Scientist: The target is a redoxin domain-containing protein from Aquificaceae.

Target sequence: MIKALLFFIFLILLSCKEETIYDLTFFDLSGRAVKIGSQGNKLLLYVWSGTCIGHTEDLKVLNSNYEKLTKDYLVVSVAVFMTSEGIKEFLQKVKIEPRFPILADPKGNLTEIEKLIFLPATLVFTPEGKLLNNYPRFPLQRLMSGLHHHY

Starting minibinder: MSEALLQRIRRIVQKVKEDPDNAQEVIDELADVAKDAIAEGDDEATELLRKVIKNLRRFMFQRKQGENIDEVLAIILGLVQ

Predicted starting complex, target first:
């Protein structure tokens, strides 16, 4: 009786673990299922969809500043409600050769987990996967300043 | 959430039912309503608008892929009833 109760309480505690960005499965541009790997840095996640406005310019700004950003961030982009093929077609059309991973989230699972309303957006996470910031678009100045103080 | 706000959201959403090509315009209009709801601290309206906008994005994706859109449209319309 008591041992079964303790085991049940332990199972309940395990069931209460909240899902993080690192638990989500995305697809790389080859269509392979992947997860974002935590690497001890803050995660900078640029989130967009094919119906956004301004995402082409944001991706170019990110690409141009990739080396600076990776000094302090793991840099990843997720396209919600797009396939890997749709992302590749878009990148070819706008002539972007990304220096960072762009992952597909065709079902938009990210928007449910992170309660996203406005796209495109830049999300900043702790290395443990806790959301720190949700910015509209890609605010380069704020992201560079965030290396030196809190929001 | 006021009845007036719900009726406003309902009217905006009806534009997609009338013409599926309106979906992006409807997302933009609803996003503006969501900014107001967030500023007012209206958590109920904010969550409704989040769900409607998410499903409208899903609607546009499925439509572009040539997938059946009847279920997602029914979800959208049901959210505002």
């Amino acid at each position: 009786m008591i041992k079964a109760l303790l085991f049940f309480i332990f199972l309940i505690l395990l069931s209460c673990k909240e899902e993080t960005i690192y638990d989500l499965t995305f697809f790389d541009l080859s269509g392979r299922a992947v997860k974002i790997g935590s690497q001890g840095n803050k995660l900078l996640l640029y989130v967009w969809s094919g119906t956004c406005i301004g995402h082409t310019e944001d991706l170019k700004v990110l690409n141009s500043n990739y080396e600076k950003l990776t000094k302090d961030y793991l840099v990843v982009s997720v396209a919600v409600f797009m396939t890997s093929e749709g992302i590749k077609e878009f990148l070819q059309k706008v002539k972007i050769e990304p220096r960072f991973p762009i992952l597909a989230d065709p079902k938009g699972n990210l928007t449910e987990i992170e309660k996203l309303i406005f796209l495109p957006a830049t999300l900043v996470f702790t290395p443990e996967g806790k959301l720190l910031n949700n910015y509209p678009r890609f605010p380069l100045q704020r992201l560079m300043s965030g290396l030196h103080h809190h929001y | 959430m006021s009845e007036a706000l719900l009726q406003r959201i309902r009217r905006i959403v009806q534009k997609v039912k009338e013409d599926p090509d309106n979906a992006q315009e409807v997302i933009d209009e609803l996003a503006d309503v969501a900014k107001d709801a967030i500023a007012e601290g209206d958590d109920e309206a904010t969550e409704l608008l989040r769900k409607v906008i998410k499903n409208l994005r899903r609607f546009m994706f499925q439509r572009k892929q040539g997938e059946n859109i009847d279920e997602v449209l029914a979800i959208i319309l049901g959210l505002v009833q």

The structures here are models, so every effect on binding is a prediction and not a measurement.

What happens with phenylalanine in place of the binder's Lys35, which lies in helix 2 against the target's Phe118?

Colleague: Predicted affinity is lower, so the starting design remains the current lead. Phe35 still meets Phe118, and the contacts don't explain the loss.

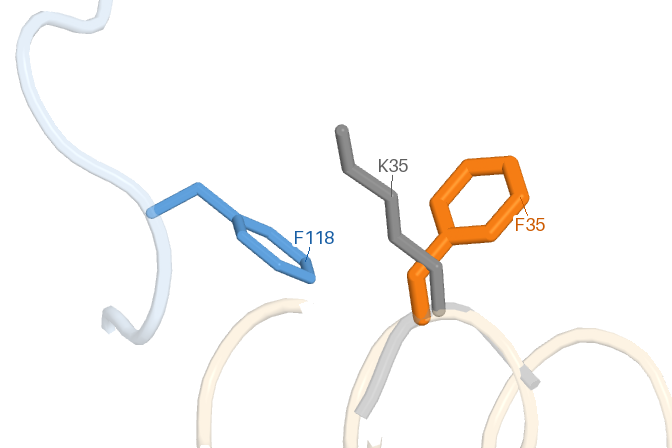
Phenylalanine in place of Lys35 near Phe118, with the old side chain gray, the new one orange and the target blue. Dashes in these pictures mark polar contacts in a single prediction; some don't hold up in repeat predictions, and the text doesn't count them.

Scientist: Next come asparagine in place of Asp19 in a binder loop, and aspartate in place of both Glu47 in helix 3 and Ala74 in helix 4. None of the originals consistently touches the target.

Colleague: Predicted binding is reduced. The replacements make no lasting contact either. Aspartate tends to destabilize helices, which might matter, but the substitutions can't be separated.

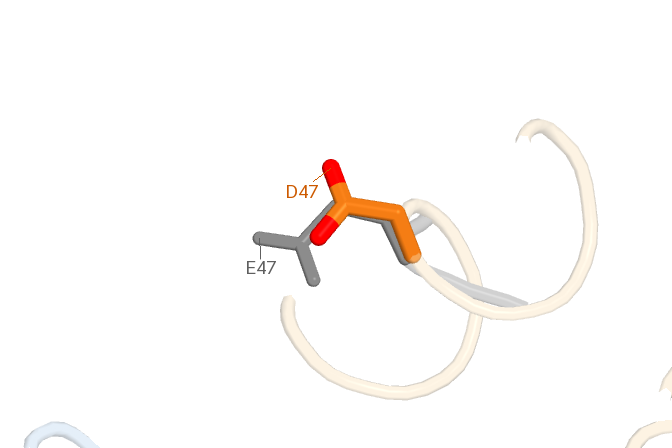
Aspartate in place of Glu47, with no target residue close enough to show.

Scientist: What about glutamate in place of Lys54, which forms a salt bridge from helix 3 to the target's Glu112?

Colleague: That makes predicted affinity much lower. Glu54 hydrogen-bonds to the target's Thr111, but the bridge is gone, as is the one from the binder's Arg50 to Glu112. Placing an acid beside the target's acid probably causes repulsion.

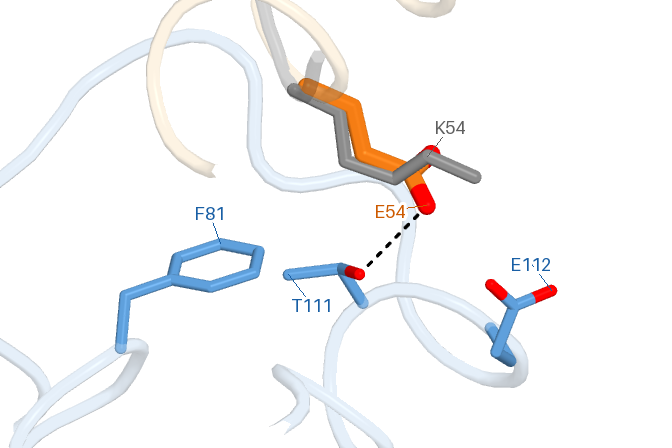
Glutamate in place of Lys54, with the target's Phe81, Thr111 and Glu112.

Scientist: Take tyrosine in place of Ile38, methionine in place of Arg50 and tryptophan in place of Arg57. On the target, Ile38 touches Phe118, while Arg50 bridges to Glu112 and lies along Lys115 and Ile117. Arg57, in helix 3, contacts Phe81 and Leu119 and hydrogen-bonds to the Ile117 backbone.

Colleague: Predicted binding is greatly reduced. The model can't place this binder reliably, so there are no new contacts to interpret and no single substitution to blame.

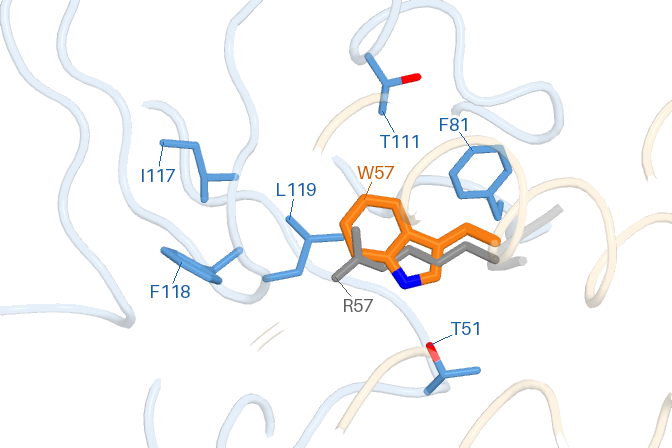
Tryptophan in place of Arg57, with the target's Phe81, Ile117, Phe118 and Leu119.

Scientist: Another candidate has aspartate in place of Ala31, glutamine in place of Arg57 and tyrosine in place of Arg58. Ala31 touches the target's Phe118, and both arginines rest against its Phe81.

Colleague: Predicted affinity is far lower. Asp31 keeps Phe118, and Tyr58 reaches the target's Lys107 as well as Phe81. Gln57, however, retains only Phe81. Losing the backbone hydrogen bond may contribute, though it isn't tested alone here.

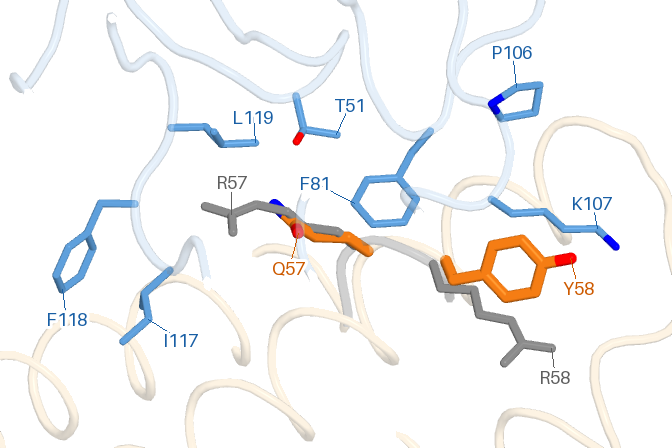
Glutamine in place of Arg57 and tyrosine in place of Arg58, near the target's Phe81, Lys107 and Ile117.

Scientist: Suppose we put glutamate in place of Ala31, glutamine in place of Arg50 and arginine in place of Phe61. The first two touch the target as described, and Phe61, in helix 3, sits against its Phe81, Met82, Thr83 and Pro106.

Colleague: The result is sharply reduced predicted binding. Glu31 still touches Phe118, but Gln50 lacks the Glu112 bridge. Arg61 keeps Phe81 and hydrogen-bonds to the Pro106 backbone, leaving Met82 and Thr83. A charged chain may suit that largely nonpolar patch poorly, although any of these changes could contribute.

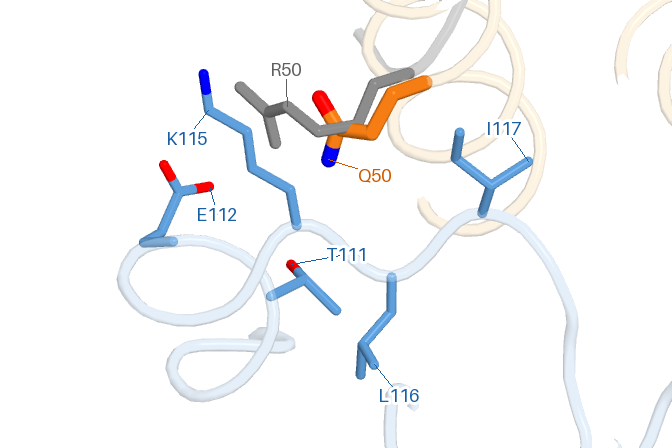
Glutamine in place of Arg50, with the target's Glu112, Lys115 and Ile117.

Scientist: How about tyrosine in place of both Ala34 and Ile38, the helix 2 neighbors of the target's Phe118, with isoleucine in place of Lys54, the partner of its Glu112?

Colleague: Predicted affinity is much lower, and no dependable arrangement of the complex emerges. The tyrosines might crowd Phe118, but that is conjecture.

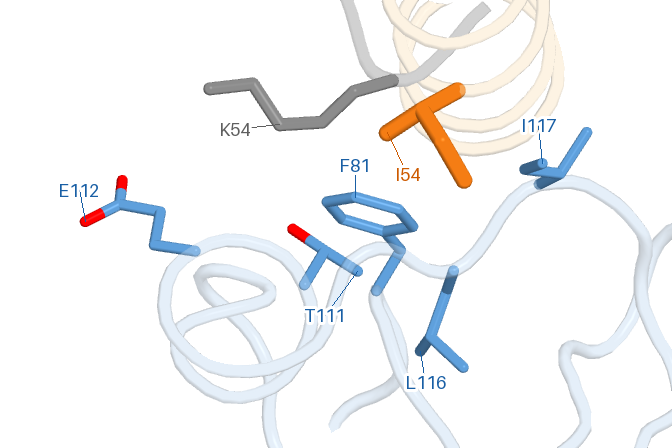
Isoleucine in place of Lys54, with the target's Phe81, Thr111 and Glu112.

Scientist: Now consider serine in place of Lys35, asparagine in place of Met60 and isoleucine in place of Phe61. The originals touch the target's Phe118, its Thr51 and the patch around its Phe81, respectively.

Colleague: Predicted binding is strongly reduced, again with the binder's placement uncertain. Each replacement is smaller, so lost nonpolar contact is a plausible shared cause.

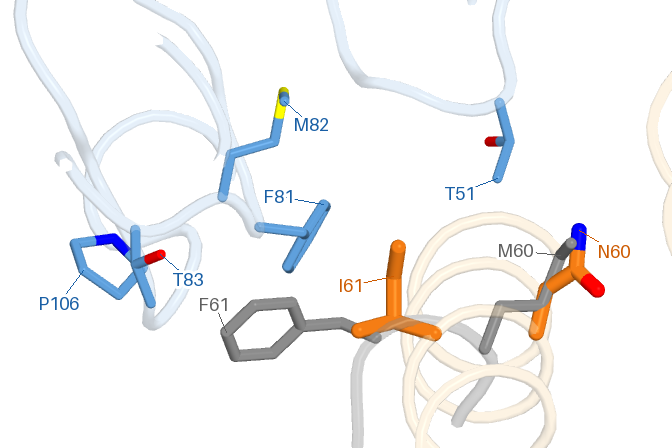
Asparagine in place of Met60 and isoleucine in place of Phe61, near the target's Thr51, Phe81, Met82 and Pro106.

Scientist: What does leucine in place of Arg57 do alone, given that arginine's contacts with the target's Phe81, Leu119 and Ile117 backbone?

Colleague: It leaves predicted affinity far lower. Leu57 touches only Phe81, and the binder's Gln24 and Arg50 lose their polar links to the target's Thr51 and Glu112. Leucine's side chain is shorter and cannot donate a hydrogen bond, so arginine's reach and polar tip both seem useful.

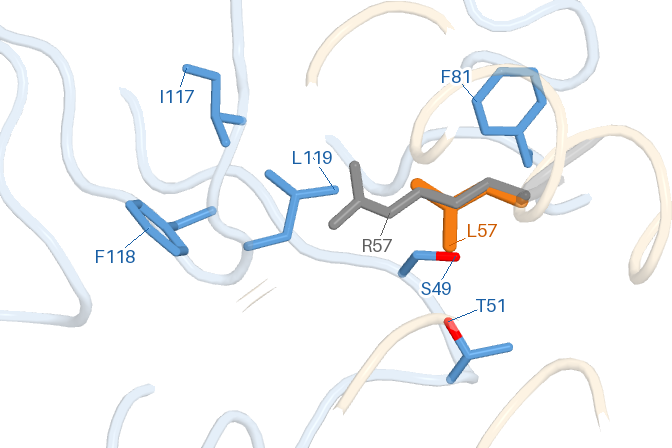
Leucine in place of Arg57, with the target's Phe81, Ile117 and Leu119.

Scientist: Then there is phenylalanine in place of Ala34 and alanine in place of Ile38, both beside the target's Phe118, plus arginine in place of Lys54, which pairs with its Glu112.

Colleague: Predicted binding is greatly reduced, with no trustworthy model of the contact. Arginine preserves the charge, so I suspect the redistributed bulk around Phe118, but nothing isolates it.

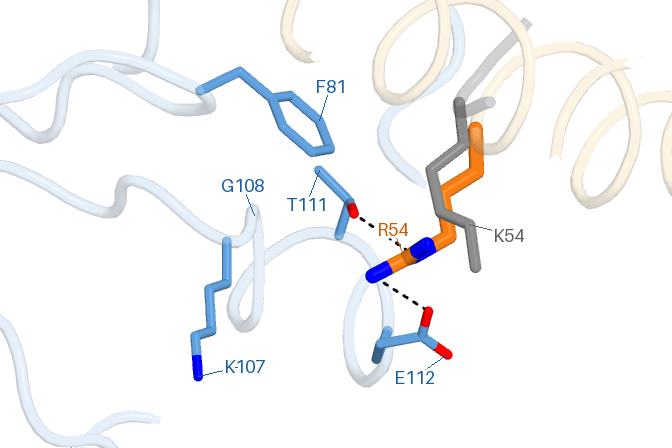
Arginine in place of Lys54, with the target's Phe81, Thr111 and Glu112.

Scientist: And tryptophan in place of Arg50? That helix 3 arginine bridges to the target's Glu112 and lies along Ile117 and the similarly charged Lys115.

Colleague: Predicted binding is improved, and this becomes the current lead. Trp50 gives up the bridge but keeps Lys115 and Ile117. The binder's Glu47 now pairs with Lys115, its Ala34 shifts from Phe118 to Ile117, and its Arg57 adds a hydrogen bond to the target's Leu116 backbone. A broad, neutral ring probably covers this surface well while relieving repulsion from Lys115.

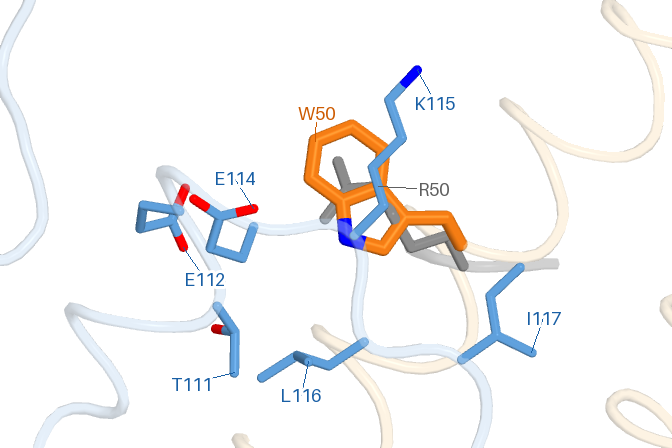
Tryptophan in place of Arg50, with the target's Glu112, Lys115 and Ile117.

Scientist: On that lead, what about histidine in place of Arg57, which touches the target's Phe81 and Leu119 and bonds to the Leu116 and Ile117 backbone?

Colleague: Predicted affinity is much lower. His57 keeps only Phe81, though the binder's Trp50 gains the target's Thr111 and Leu116. Histidine can donate hydrogen bonds, but is probably too short to reach that backbone.

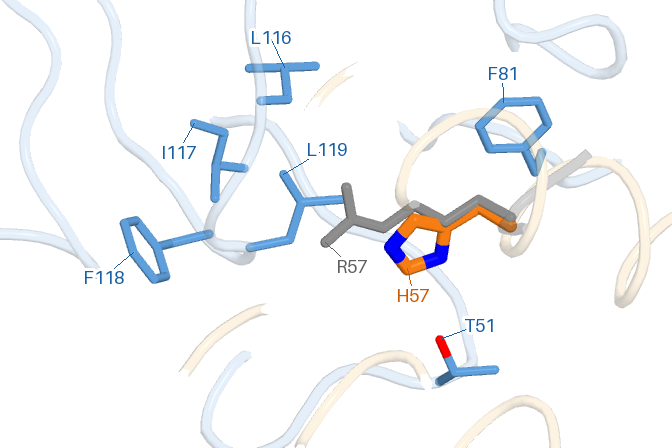
Histidine in place of Arg57, with the target's Phe81, Leu116, Ile117 and Leu119.

Scientist: Take methionine in place of Lys35, leucine in place of Arg57 and tyrosine in place of Phe61. Lys35 touches the target's Phe118, Arg57 reaches its backbone, and Phe61 covers the patch around its Phe81.

Colleague: This candidate's predicted binding is sharply reduced. Met35 keeps Phe118, but Leu57 and Tyr61 each retain only Phe81. Leucine was already costly alone, so it may explain much of this, leaving tyrosine's share uncertain.

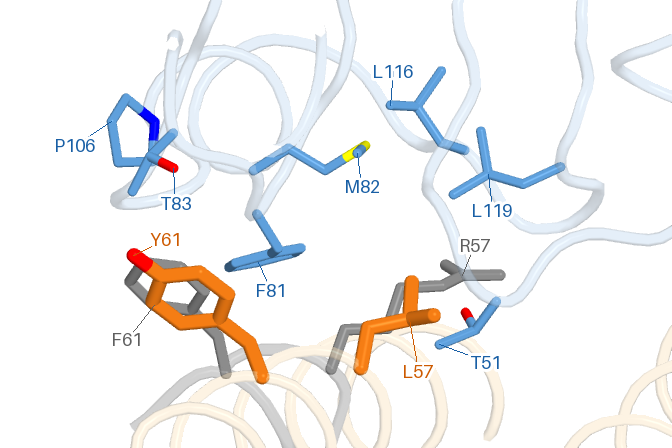
Leucine in place of Arg57 and tyrosine in place of Phe61, near the target's Phe81, Met82, Pro106 and Leu119.

Scientist: How does lysine fare in place of Gln24, which touches and hydrogen-bonds to the target's Thr51 from helix 2?

Colleague: Predicted binding is essentially unchanged, and the current lead stays. Lys24 touches Thr51 without the hydrogen bond, suggesting that bond adds little.

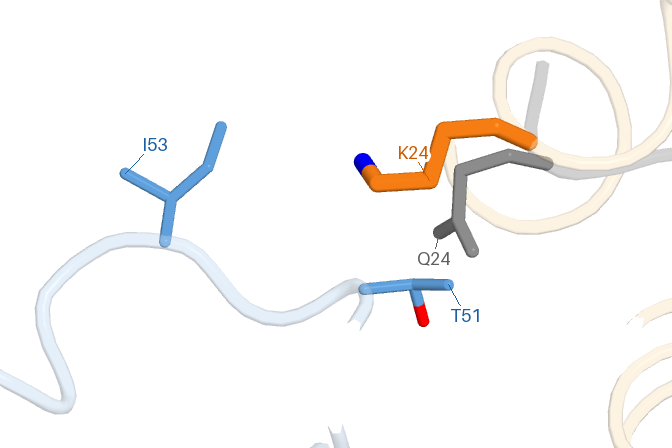
Lysine in place of Gln24, with the target's Thr51 and Ile53.

Scientist: What about just methionine in place of Phe61, the ring against the target's Phe81, Met82, Thr83 and Pro106?

Colleague: Predicted affinity is far lower. Of those partners, Met61 holds only Phe81. Being nonpolar apparently isn't enough, and the patch seems to need phenylalanine's broad, flat shape.

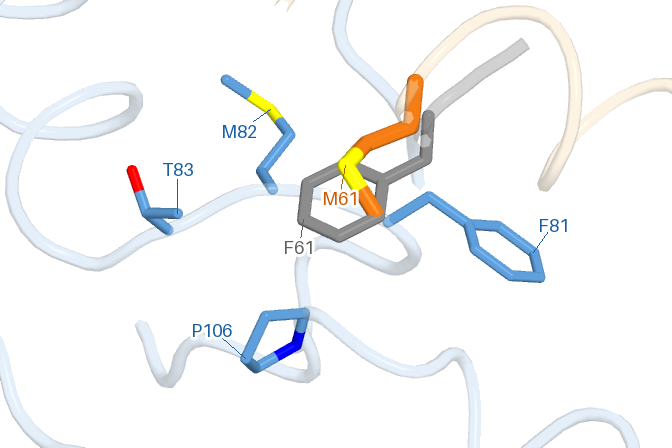
Methionine in place of Phe61, with the target's Phe81, Met82, Thr83 and Pro106.

Scientist: Consider glutamate in place of Ala31, arginine in place of Trp50 and phenylalanine in place of Lys54. On the target, Ala31 touches Phe118, Trp50 lies along Lys115 and Ile117, and Lys54 bridges to Glu112.

Colleague: Predicted affinity is higher, making this the current lead. Glu31 touches Phe118, and the restored Arg50 bridges to Glu112 while keeping Lys115 and Ile117. Phe54 lies against the target's Phe81, Gly108 and Glu112. The extra contacts that came with Trp50 disappear. Phe54 may supply nonpolar coverage while Arg50 satisfies the acid, but no substitution can take the credit alone.

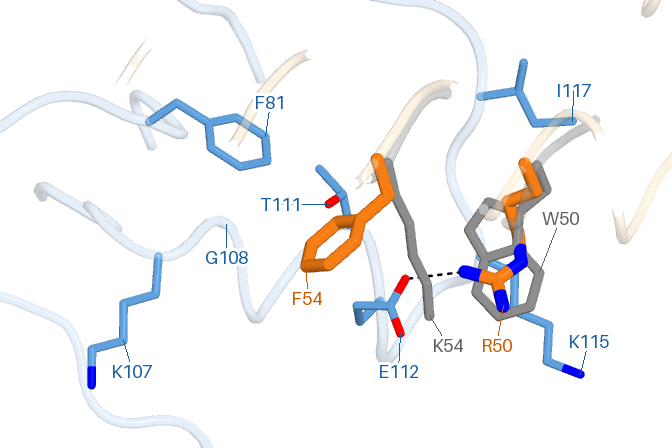
Arginine in place of Trp50 and phenylalanine in place of Lys54, near the target's Phe81, Gly108, Glu112 and Lys115.

Scientist: From there, what does alanine do in place of Gln24, the hydrogen-bond partner of the target's Thr51?

Colleague: Predicted affinity is about the same, so it isn't carried forward. Ala24 makes no consistent contact, while the binder's Met60 now touches Thr51. The hydrogen bond again looks dispensable.

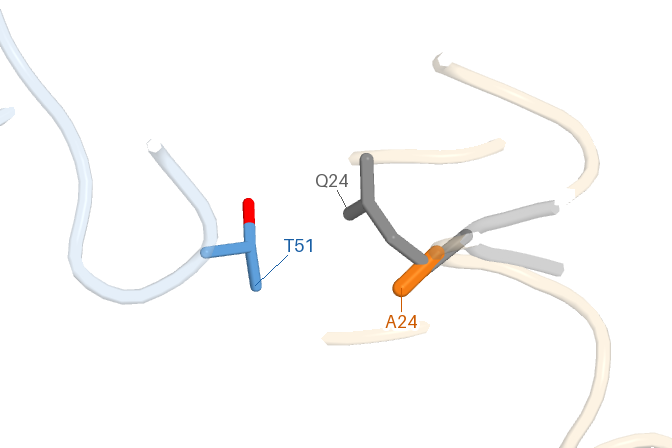
Alanine in place of Gln24, with the target's Thr51.

Scientist: And leucine in place of Arg57 on this lead, where the arginine meets the target's Phe81, Leu119 and Ile117 backbone?

Colleague: Predicted binding is greatly reduced. Leu57 keeps only Phe81. The binder's Phe54 moves from Phe81 toward the target's Leu116 and Leu119, and its Arg50 loses the Glu112 bridge. The neighbors apparently can't make up for the missing arginine.

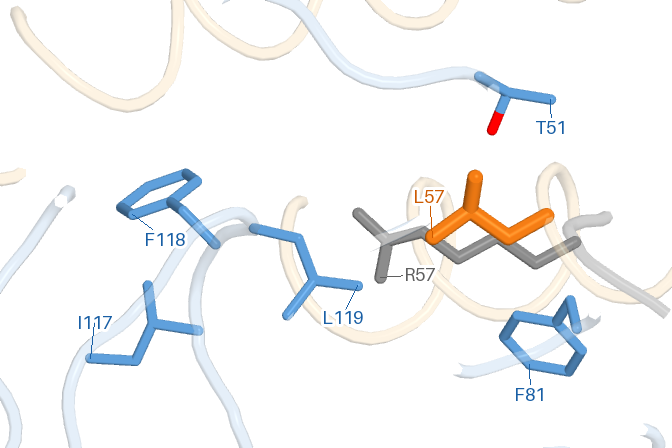
Leucine in place of Arg57, with the target's Phe81, Ile117, Phe118 and Leu119.

Scientist: Which design is best overall?

Colleague: The current lead, which differs from the start by glutamate in place of Ala31 and phenylalanine in place of Lys54. Its predicted affinity is much higher than the starting design's, and its interface is modeled with confidence.

Final sequence: MSEALLQRIRRIVQKVKEDPDNAQEVIDELEDVAKDAIAEGDDEATELLRKVIFNLRRFMFQRKQGENIDEVLAIILGLVQ

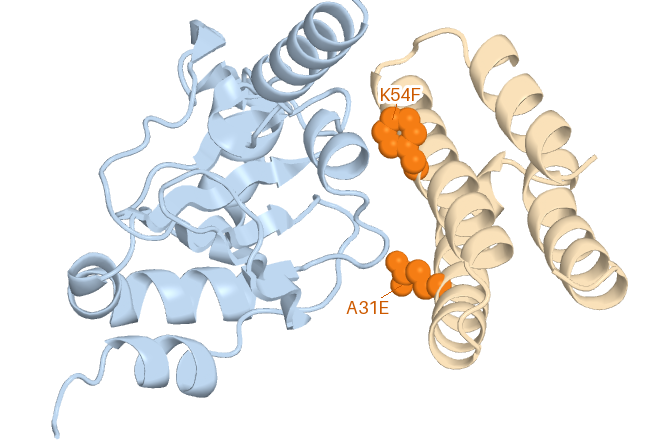
The final complex, with the target pale blue, the binder pale orange and side chains that differ from the start as orange spheres.

Scientist: So what does this target want from a binder?

Colleague: The predictions favor a helix 3 with Arg57 reaching the target's Ile117 backbone and Phe61 covering its Phe81, Met82, Thr83 and Pro106. Every candidate replacing either has much lower predicted affinity. They also favor Phe54 against the target's Phe81 and Gly108, combined with Arg50 pairing with its Glu112, though tryptophan beats arginine at binder position 50 when Lys54 is present.

On helix 2, the binder's Glu31, Ala34, Lys35 and Ile38 surround the target's Phe118, while position 24 tolerates change. The predictions argue against an acid at binder position 54, shorter side chains at 57 and phenylalanine at 35. Bulky rings at 34 or 38 also look risky, though they appear only alongside other substitutions.